Substitutions in an antibody Fv against ribose-5-phosphate isomerase

Target, ribose-5-phosphate isomerase: MGMKIGIAADHAGFEQKQQLITQLRQAKYEVTDYGAHEYNAQDDYPDIIIPLAQAIASQEVERGIAVCGSGVGVSVAANKFAGVRAALITESYSAHQGVEHDDLNLLCLGGRVIGPMLIWEIVQAYLKAQFQKEERFHRRLDKVIALEKKNLS

Starting Fv: VH: QVQLVQSGAEVKKPGASVKVSCKASGYTFTYLYINWVRQAPGQGLEWMGWILLNNGHANYAQKVQGRVTMTADTSTSTAYMDLRSLRSDDTAVYYCARLTTVPTEDNYDVWGQGTTVTVSS VL: DIVMTQTPLSLSVTPGQPASISCKSSQSLLIPSGSNYLYWYLQKPGQPPQLLIYKASNRASGVPDRFSGSGSGTDFTLKISRVEAEDVGIYYCMQAVQRPLTFGQGTKVEIK

Backbone model:
């Protein structure tokens, strides 16, 4: 048990985040809650993602999970942070493939789109996966990092 | 166990200011919101705002915005509520409280004992 | 702001008899997950408020099972199946859907 996980949600994913925290701790993961810490129907996903994205960028946590309404906007906002590789994921294959091939470090989920059983399957696939250290995946990741360095530094 | 201990009663004249303190102890939570709720004599409960003790970010009810400042001292785990330009209708018991949306054994509602503020001419 | 309206404002109950308190909100308290963010508090004489019911129907730790909450959307009810002397005080509903947090006017429960 060594992976440090950060989690965040806006109002649309708040209760699913609270449930996931319990499930992750029962599965012996170290999880840090980056908010929202209390329900607020008027919160905005760009504000909510900042602490988690910063924690990933500074390596305070190894991987993040964000739950919002559709998950689309939060993935867009999170990718504005250097060091963050976020994707909206809707099923288990993309969850593990995104880590295995693209070194995904922020899983974005649509809390209004998928239910808690599928969310748990996706989260498990994501967390169990590891980046495959093959030349072609490493080469492609290096190009993504170079683009990021050029355009966000 | 979590406790919220407030400063003592205050008597003030109209136009003055009051600063109420709320010291948190016995908590193990990473994040602690302190809500301020007041209760005028014989009246109901009115939420005034909250502050995140960890970083001092505050949000105020519109009715008191402009007259209230909430601050935090993380080194002493103490929240403060400063209400300015006092009026007689600010006479109330002022509570600090942790209000949670999903209480658990480790994350539950806690209320301070209340601080009576009397504003009299 | 979400307005919370309680009825009745005062209730005098014979010991052992049931009591029922209504709380109506000006906007739905049902969030997308299906939860209702409606909370019931009891303020006993000389004490700060204490939580009885969270999310409309869940009893807080240590709250006797004679207390029950029900309702959804805009209409909520707190029931006490058998009122006891220790239940005397003022009952408040509160919404936690949005800021500002708002309370009902309170219902004073007395033993007659």
């Amino acid at each position: 048990m060594g992976m440090k996980i950060g989690i965040a949600a806006d109002h649309a994913g708040f209760e699913q985040k609270q449930q996931l925290i319990t499930q992750l701790r029962q599965a012996k993961y170290e999880v840090t809650d980056y908010g929202a810490h209390e329900y607020n129907a008027q919160d905005d996903y760009p504000d909510i993602i900042i602490p988690l994205a910063q924690a990933i960028a500074s390596q305070e946590v190894e991987r993040g999970i964000a739950v919002c309404g559709s998950g689309v906007g939060v993935s867009v906002a999170a990718n504005k942070f250097a060091g963050v590789r976020a994707a909206l994921i809707t099923e288990s294959y993309s969850a593990h493939q995104g880590v295995e091939h693209d070194d995904l470090n922020l899983l974005c989920l649509g809390g209004r789109v998928i239910g808690p059983m599928l969310i748990w399957e996706i989260v498990q696939a994501y967390l169990k996966a590891q980046f495959q250290k093959e030349e072609r995946f490493h080469r492609r990741l290096d190009k993504v990092i170079a683009l990021e360095k050029k355009n966000l530094s | 166990q979590v406790q919220l201990v407030q400063s003592g009663a205050e008597v003030k004249k109209p136009g003055a200011s009051v600063k109420v303190s709320c010291k948190a102890s016995g908590y193990t939570f990473t994040y602690l919101y302190i809500n301020w709720v007041r209760q005028a004599p014989g009246q109901g409960l009115e939420w005034m705002g909250w502050i995140l003790l960890n970083n001092g970010h505050a949000n105020y009810a519109q009715k008191v915005q402009g007259r209230v400042t909430m601050t935090a001292d993380t080194s002493t785990s103490t929240a403060y509520m400063d209400l300015r330009s006092l009026r007689s209708d600010d006479t109330a018991v002022y509570y600090c409280a942790r209000l949670t949306t999903v209480p658990t054994e480790d994350n539950y509602d806690v209320w301070g004992q209340g601080t009576t503020v009397t504003v009299s001419s | 702001d979400i307005v919370m309206t309680q009825t009745p404002l005062s209730l005098s109950v014979t010991p052992g008899q049931p009591a029922s308190i209504s709380c109506k909100s000006s906007q739905s308290l049902l969030i997308p997950s299906g939860s209702n963010y409606l909370y019931w508090y009891l303020q006993k004489p000389g004490q700060p408020p204490q939580l009885l019911i969270y999310k409309a129907s869940n009893r807080a730790s240590g709250v006797p099972d004679r207390f029950s909450g029900s309702g959804s959307g805009t209409d909520f009810t707190l029931k006490i199946s058998r009122v006891e002397a220790e239940d005397v005080g003022i009952y408040y509903c509160m919404q936690a859907v949005q800021r500002p947090l708002t309370f009902g006017q309170g219902t004073k429960v007395e033993i007659k």

The site centers on a target loop running through H37, E38, Y39 and N40, with Y34 just before it. Nearby helices offer nonpolar side chains (F14, I48, P51) and charged ones (E15, R25, D47).

Binder residues carry H: for the heavy chain or L: for the light chain, and target residues have no prefix. Numbering is sequential along each chain. All structures are predicted, and each outcome reflects how a structure prediction model rates a variant's interface, with nothing measured. Each round alters the incumbent, the best design so far. Initially this is the starting Fv, which the model cannot place reliably on the target.

1. Q: What follows from Y to T at position L:37, in CDR-L1, with V to G at position L:97, in CDR-L3?

A: The variant ranks lower, and the start remains the incumbent. Both substitutions remove side-chain bulk, but neither design has a dependable pose, so contacts cannot explain the difference.

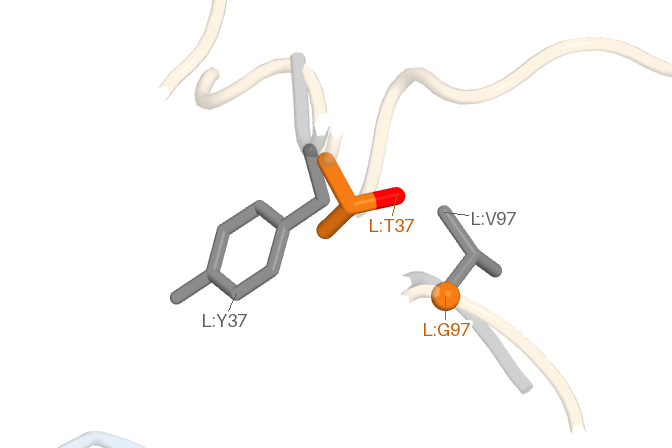
Y to T at L:37 and V to G at L:97 appear with the old binder laid onto the new pose, old side chains gray and new ones orange, with no target residue (blue in close-ups) near enough to draw. The close-ups each come from a single predicted structure, whose polar contacts are dashed; the text follows the consensus of the predictions, so the two can differ.

2. Q: How does T to R at position H:101, in CDR-H3, fare with I to F at position L:31, in CDR-L1?

A: The pair underperforms the incumbent in silico and is dropped. Adding a long cation and an aromatic ring leaves the placement uncertain, and neither can be singled out as the cause.

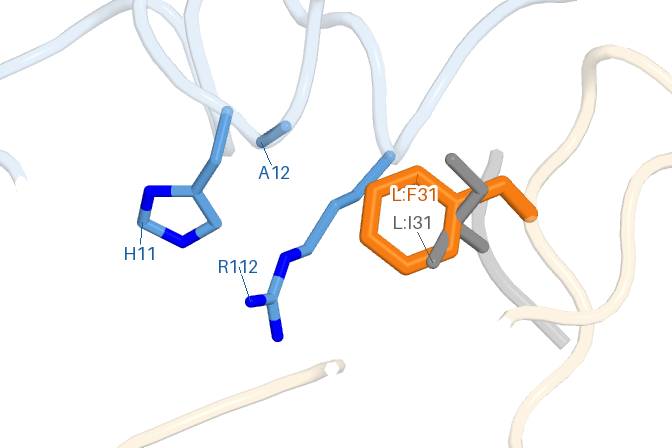
I to F at L:31 is shown near target H11, A12 and R112, with the old binder laid onto the new pose.

3. Q: What about S to F at position L:33, in CDR-L1, with V to I at position L:97?

A: This variant ranks higher and becomes the incumbent. The Fv now takes a credible pose, with L:F33 grazing R112 and L:I97 grazing Y39. Extra nonpolar surface may help it settle, but such faint contacts explain little, and the credit belongs to the pair.

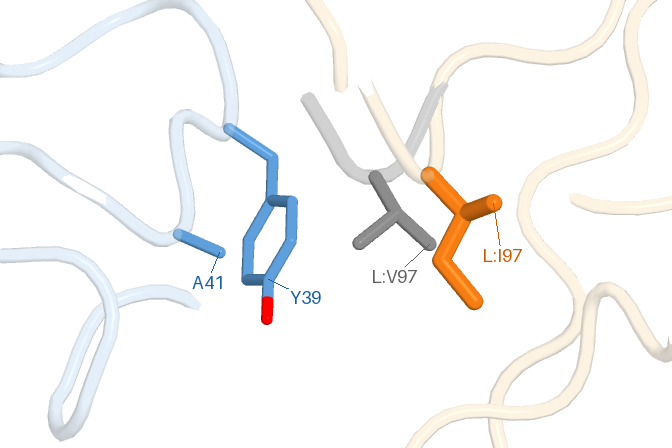
V to I at L:97 is shown with target Y39 and A41.

4. Q: What does T to K at position H:101 do alone?

A: It ranks far lower than the incumbent. H:T101 lies against F14 and Y39, shares a backbone-to-backbone hydrogen bond with H37, and hydrogen-bonds to the backbone of Y39. With lysine, the model no longer places the Fv reliably. A long, charged side chain probably fits poorly where the two backbones run so close.

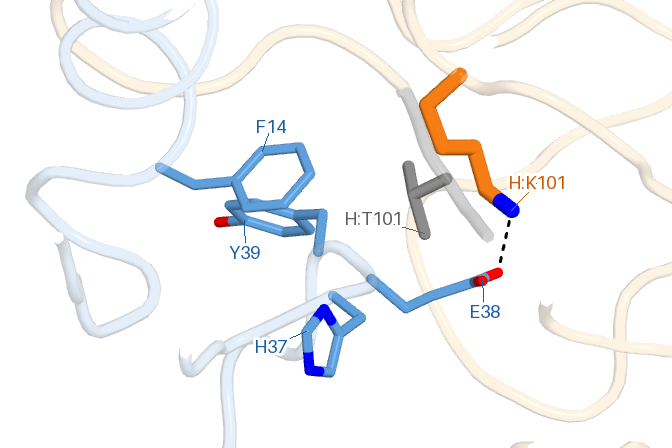
T to K at H:101 is shown among target F14, H37, E38 and Y39.

5. Q: In CDR-H1, how do F to Y at position H:29 and Y to W at position H:31 fare together?

A: They underperform by a wide margin in silico, and the incumbent stays. H:F29 rests on P51, while H:Y31 sits against A36, D47 and I48 and pairs its backbone with that of Y34. The variant has no trustworthy pose. Although both positions remain aromatic, an added hydroxyl or a larger ring system may spoil a close fit.

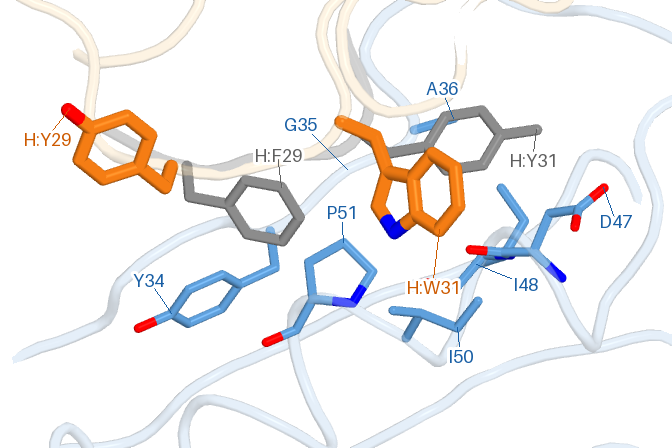
F to Y at H:29 and Y to W at H:31 are laid onto the incumbent's pose near target Y34, A36, D47, I48 and P51.

6. Q: In the same loop, what comes of T to R at position H:30 with Y to E at position H:31?

A: The result ranks far lower. In the incumbent, H:T30 leans on Y34, next to the patch covered by H:Y31, whereas the variant's placement is unresolved. Glutamate would replace an aromatic ring with a negative charge near D47, and arginine might crowd Y34. Either could account for the loss.

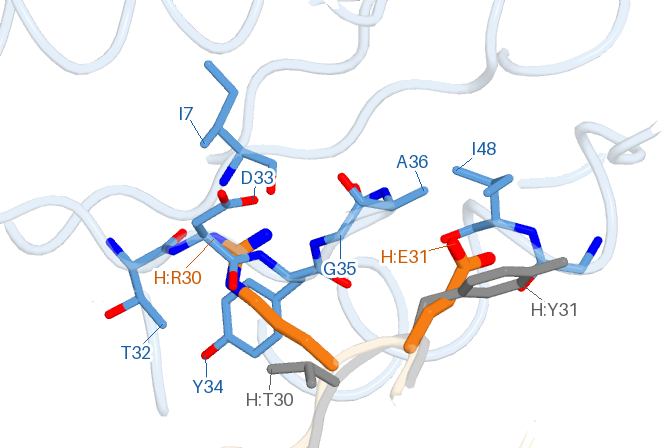
T to R at H:30 and Y to E at H:31 are laid onto the incumbent's pose near target D33, Y34, A36, D47 and I48.

7. Q: In CDR-H3, what is the effect of L to H at position H:99 with D to Y at position H:106?

A: In silico, the variant heavily underperforms the incumbent. H:L99 only brushes H37 and E38, but H:D106 forms a salt bridge with R25 that neutral tyrosine cannot reproduce. Losing that charge pair may be why no reliable pose emerges, though the histidine could also contribute.

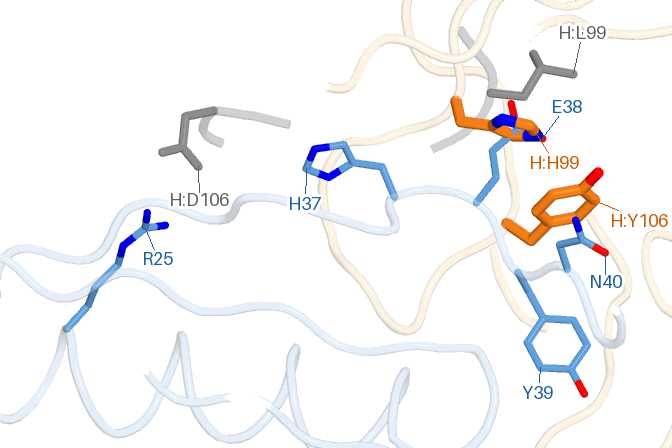
L to H at H:99 and D to Y at H:106 are laid onto the incumbent's pose near target R25, H37 and E38.

8. Q: How does T to V at position H:100, also in CDR-H3, compare?

A: It ranks higher and is carried forward. Both residues make only glancing contact with H37, and the variant loses the packing of H:V102 on F14 and L:I31 on Y39, so the contacts do not explain the gain. Valine keeps threonine's branched shape with a methyl in place of the hydroxyl, which may suit the loop's own conformation.

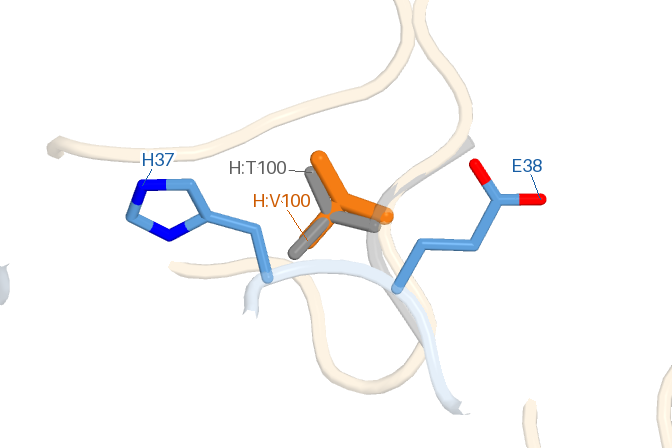
T to V at H:100 is shown with target H37 and E38.

9. Q: What happens with N to S at position H:107, in CDR-H3, plus F to R at position L:33?

A: The pair ranks far below the new incumbent. H:N107 packs against H37, which the shorter serine hardly reaches. Neither phenylalanine nor arginine at L:33 holds a steady target contact here. That points toward reduced contact with H37 as a cause, without isolating it.

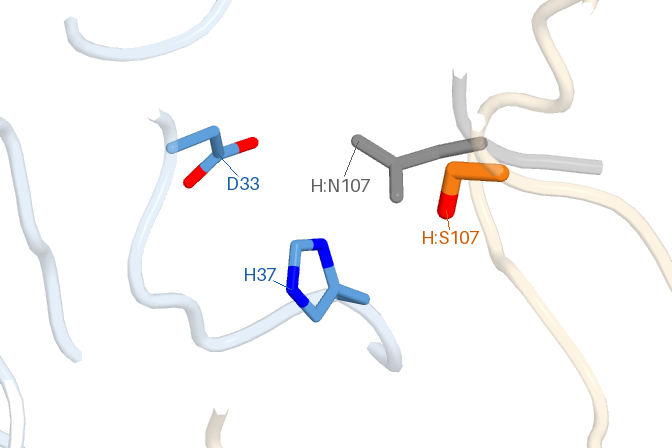
N to S at H:107 is shown with target D33 and H37.

10. Q: What does T to V at position H:101 do?

A: It underperforms sharply in silico. The incumbent's threonine still packs with F14 and Y39 and bonds to the target loop's backbone, while the valine variant cannot be placed with confidence. Because the two side chains are nearly the same size and shape, the hydroxyl is probably what matters. The same swap thus has opposite outcomes at adjacent positions.

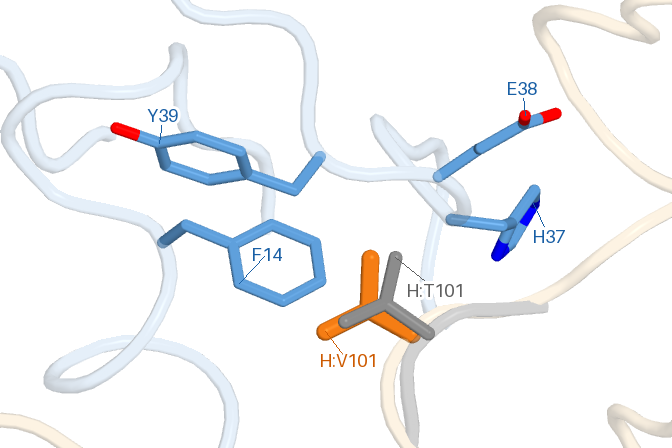
T to V at H:101 is laid onto the incumbent's pose among target F14, H37, E38 and Y39.

11. Q: In CDR-L3, how does I to V at position L:97 fare with L to R at position L:101?

A: The variant outperforms the incumbent in silico and replaces it. L:97 returns to its starting residue and still just grazes Y39. Where leucine only skims E38, L:R101 forms a salt bridge with it and hydrogen-bonds to the backbone of Y39. Elsewhere, L:F33 gains packing on A12, and L:R99 gains a hydrogen bond to Q42. Arginine's reach and charge offer a plausible explanation, although it is not tested alone.

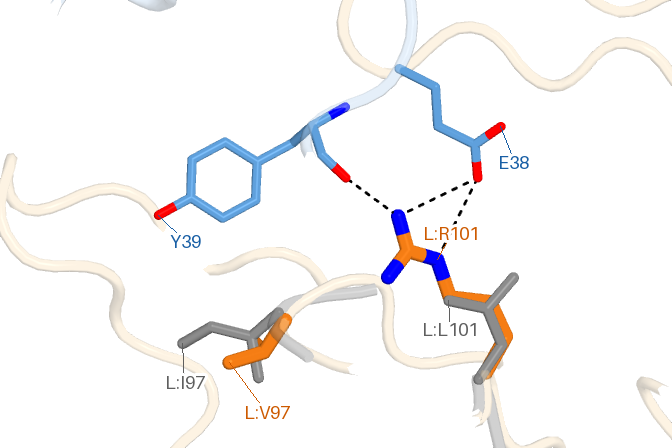
I to V at L:97 and L to R at L:101 are shown with target E38 and Y39.

12. Q: What results from F to V at position H:29 with T to R at position H:101?

A: This design ranks far lower. The smaller H:V29 loses P51. H:R101 forms a salt bridge with E38 and keeps its contacts with Y39, but gives up F14 and the backbone bond with H37. The pose shifts, bringing H:Y31 and H:Y33 onto H37 as H:T30 leaves Y34 and H37. The new salt bridge apparently cannot offset the disrupted fit.

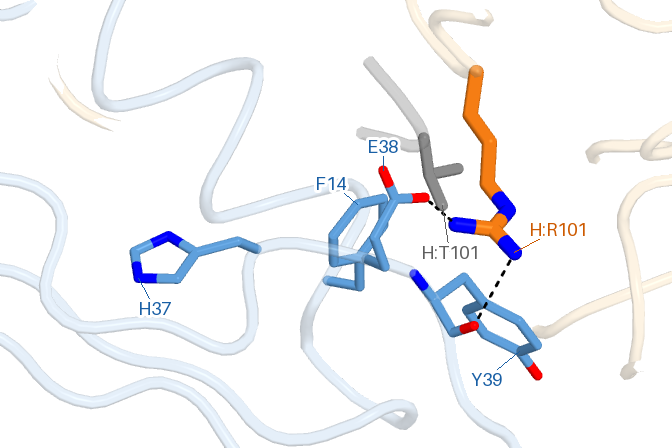
T to R at H:101 is shown among target F14, H37, E38 and Y39.

13. Q: What about Y to S at position H:33, in CDR-H1, with F to G at position L:33?

A: Together they underperform greatly in silico. H:Y33 packs against N40 and hydrogen-bonds to it, whereas serine bonds to E38 instead. L:G33 has no side chain to cover A12. New packing appears, including H:Y31 on P51, but H:F29 and H:T30 lose their contacts. One or both rings may help hold the wider interface in register.

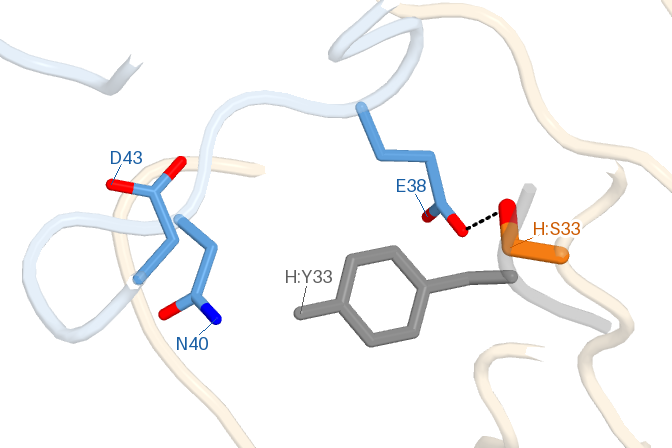
Y to S at H:33 is shown with target E38, N40 and D43.

14. Q: At the base of CDR-H3, what does R to H at position H:98 do?

A: The variant ranks far below the incumbent. H:R98 makes only marginal contact with H37, and histidine makes no steady contact, a difference too small to explain the result. However, the pose shifts: H:F29 and H:T30 lose their partners, and H:Y31 moves against D33 and H37. The arginine may support the loop's shape from within the binder.

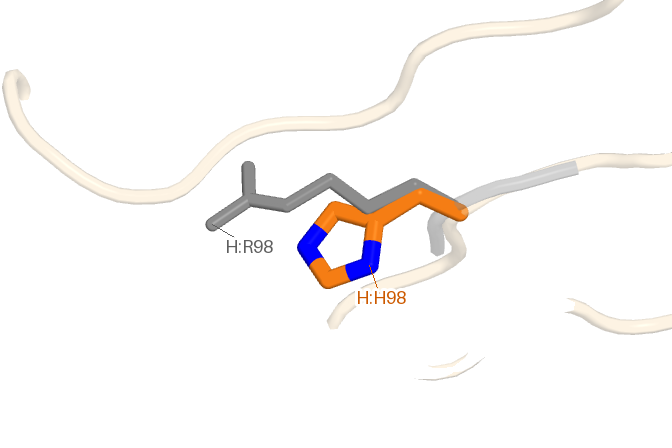
R to H at H:98 is shown with the old binder laid onto the new pose and no target residue near enough to draw.

15. Q: In CDR-H1, how do Y to H at position H:33 and N to Q at position H:35 fare?

A: They rank far lower, and the incumbent stands. H:H33 loses tyrosine's hold on N40 and merely brushes H37 and E38, while H:Q35 loses asparagine's hydrogen bond to E38. The Fv moves, with H:L52 meeting H37 and H:T104 meeting T22, as H:F29 and H:T30 disengage. Similar chemistry seems insufficient when side-chain reach changes.

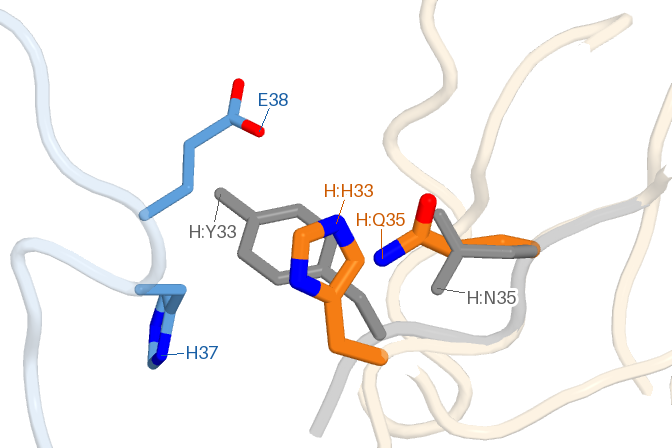
Y to H at H:33 and N to Q at H:35 are shown near target H37 and E38, with the old binder laid onto the new pose.

The best design overall comes from round 11 and differs from the start by H:V100, L:F33 and L:R101. It ranks far higher than the start, and its interface is predicted with confidence.

Final Fv: VH: QVQLVQSGAEVKKPGASVKVSCKASGYTFTYLYINWVRQAPGQGLEWMGWILLNNGHANYAQKVQGRVTMTADTSTSTAYMDLRSLRSDDTAVYYCARLVTVPTEDNYDVWGQGTTVTVSS VL: DIVMTQTPLSLSVTPGQPASISCKSSQSLLIPFGSNYLYWYLQKPGQPPQLLIYKASNRASGVPDRFSGSGSGTDFTLKISRVEAEDVGIYYCMQAVQRPRTFGQGTKVEIK

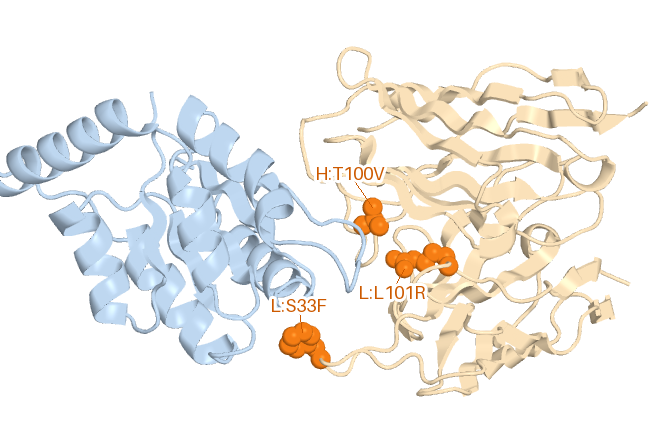
The final complex shows the target in pale blue and the binder in pale orange, with side chains that differ from the start as orange spheres.

Against this target, the predictions favor a binder that surrounds the loop from H37 to N40 with well-placed polar groups. Small, hydroxyl-bearing H:T101 lies along its backbone, H:N107 bonds to H37, and H:N35 and positively charged L:R101 engage E38. Aromatic H:Y33 and H:W50 cover N40.

Around that core, the favored design sets the rings of H:F29 and H:Y31 against P51 and I48, H:T30 against Y34 and H37, and L:F33 against A12. Acidic H:D106 pairs with R25, while basic L:K55 pairs with E15, helped by hydrogen bonds from L:S35 and L:Y37. Arginine at H:98 and valine at H:100 are preferred despite scant target contact.

The predictions disfavor lengthening H:101 or removing its hydroxyl, and they disfavor histidine at H:98. On the less specific evidence of paired substitutions, they also argue against resizing the CDR-H1 aromatics, shortening H:107 or removing the charge at H:106.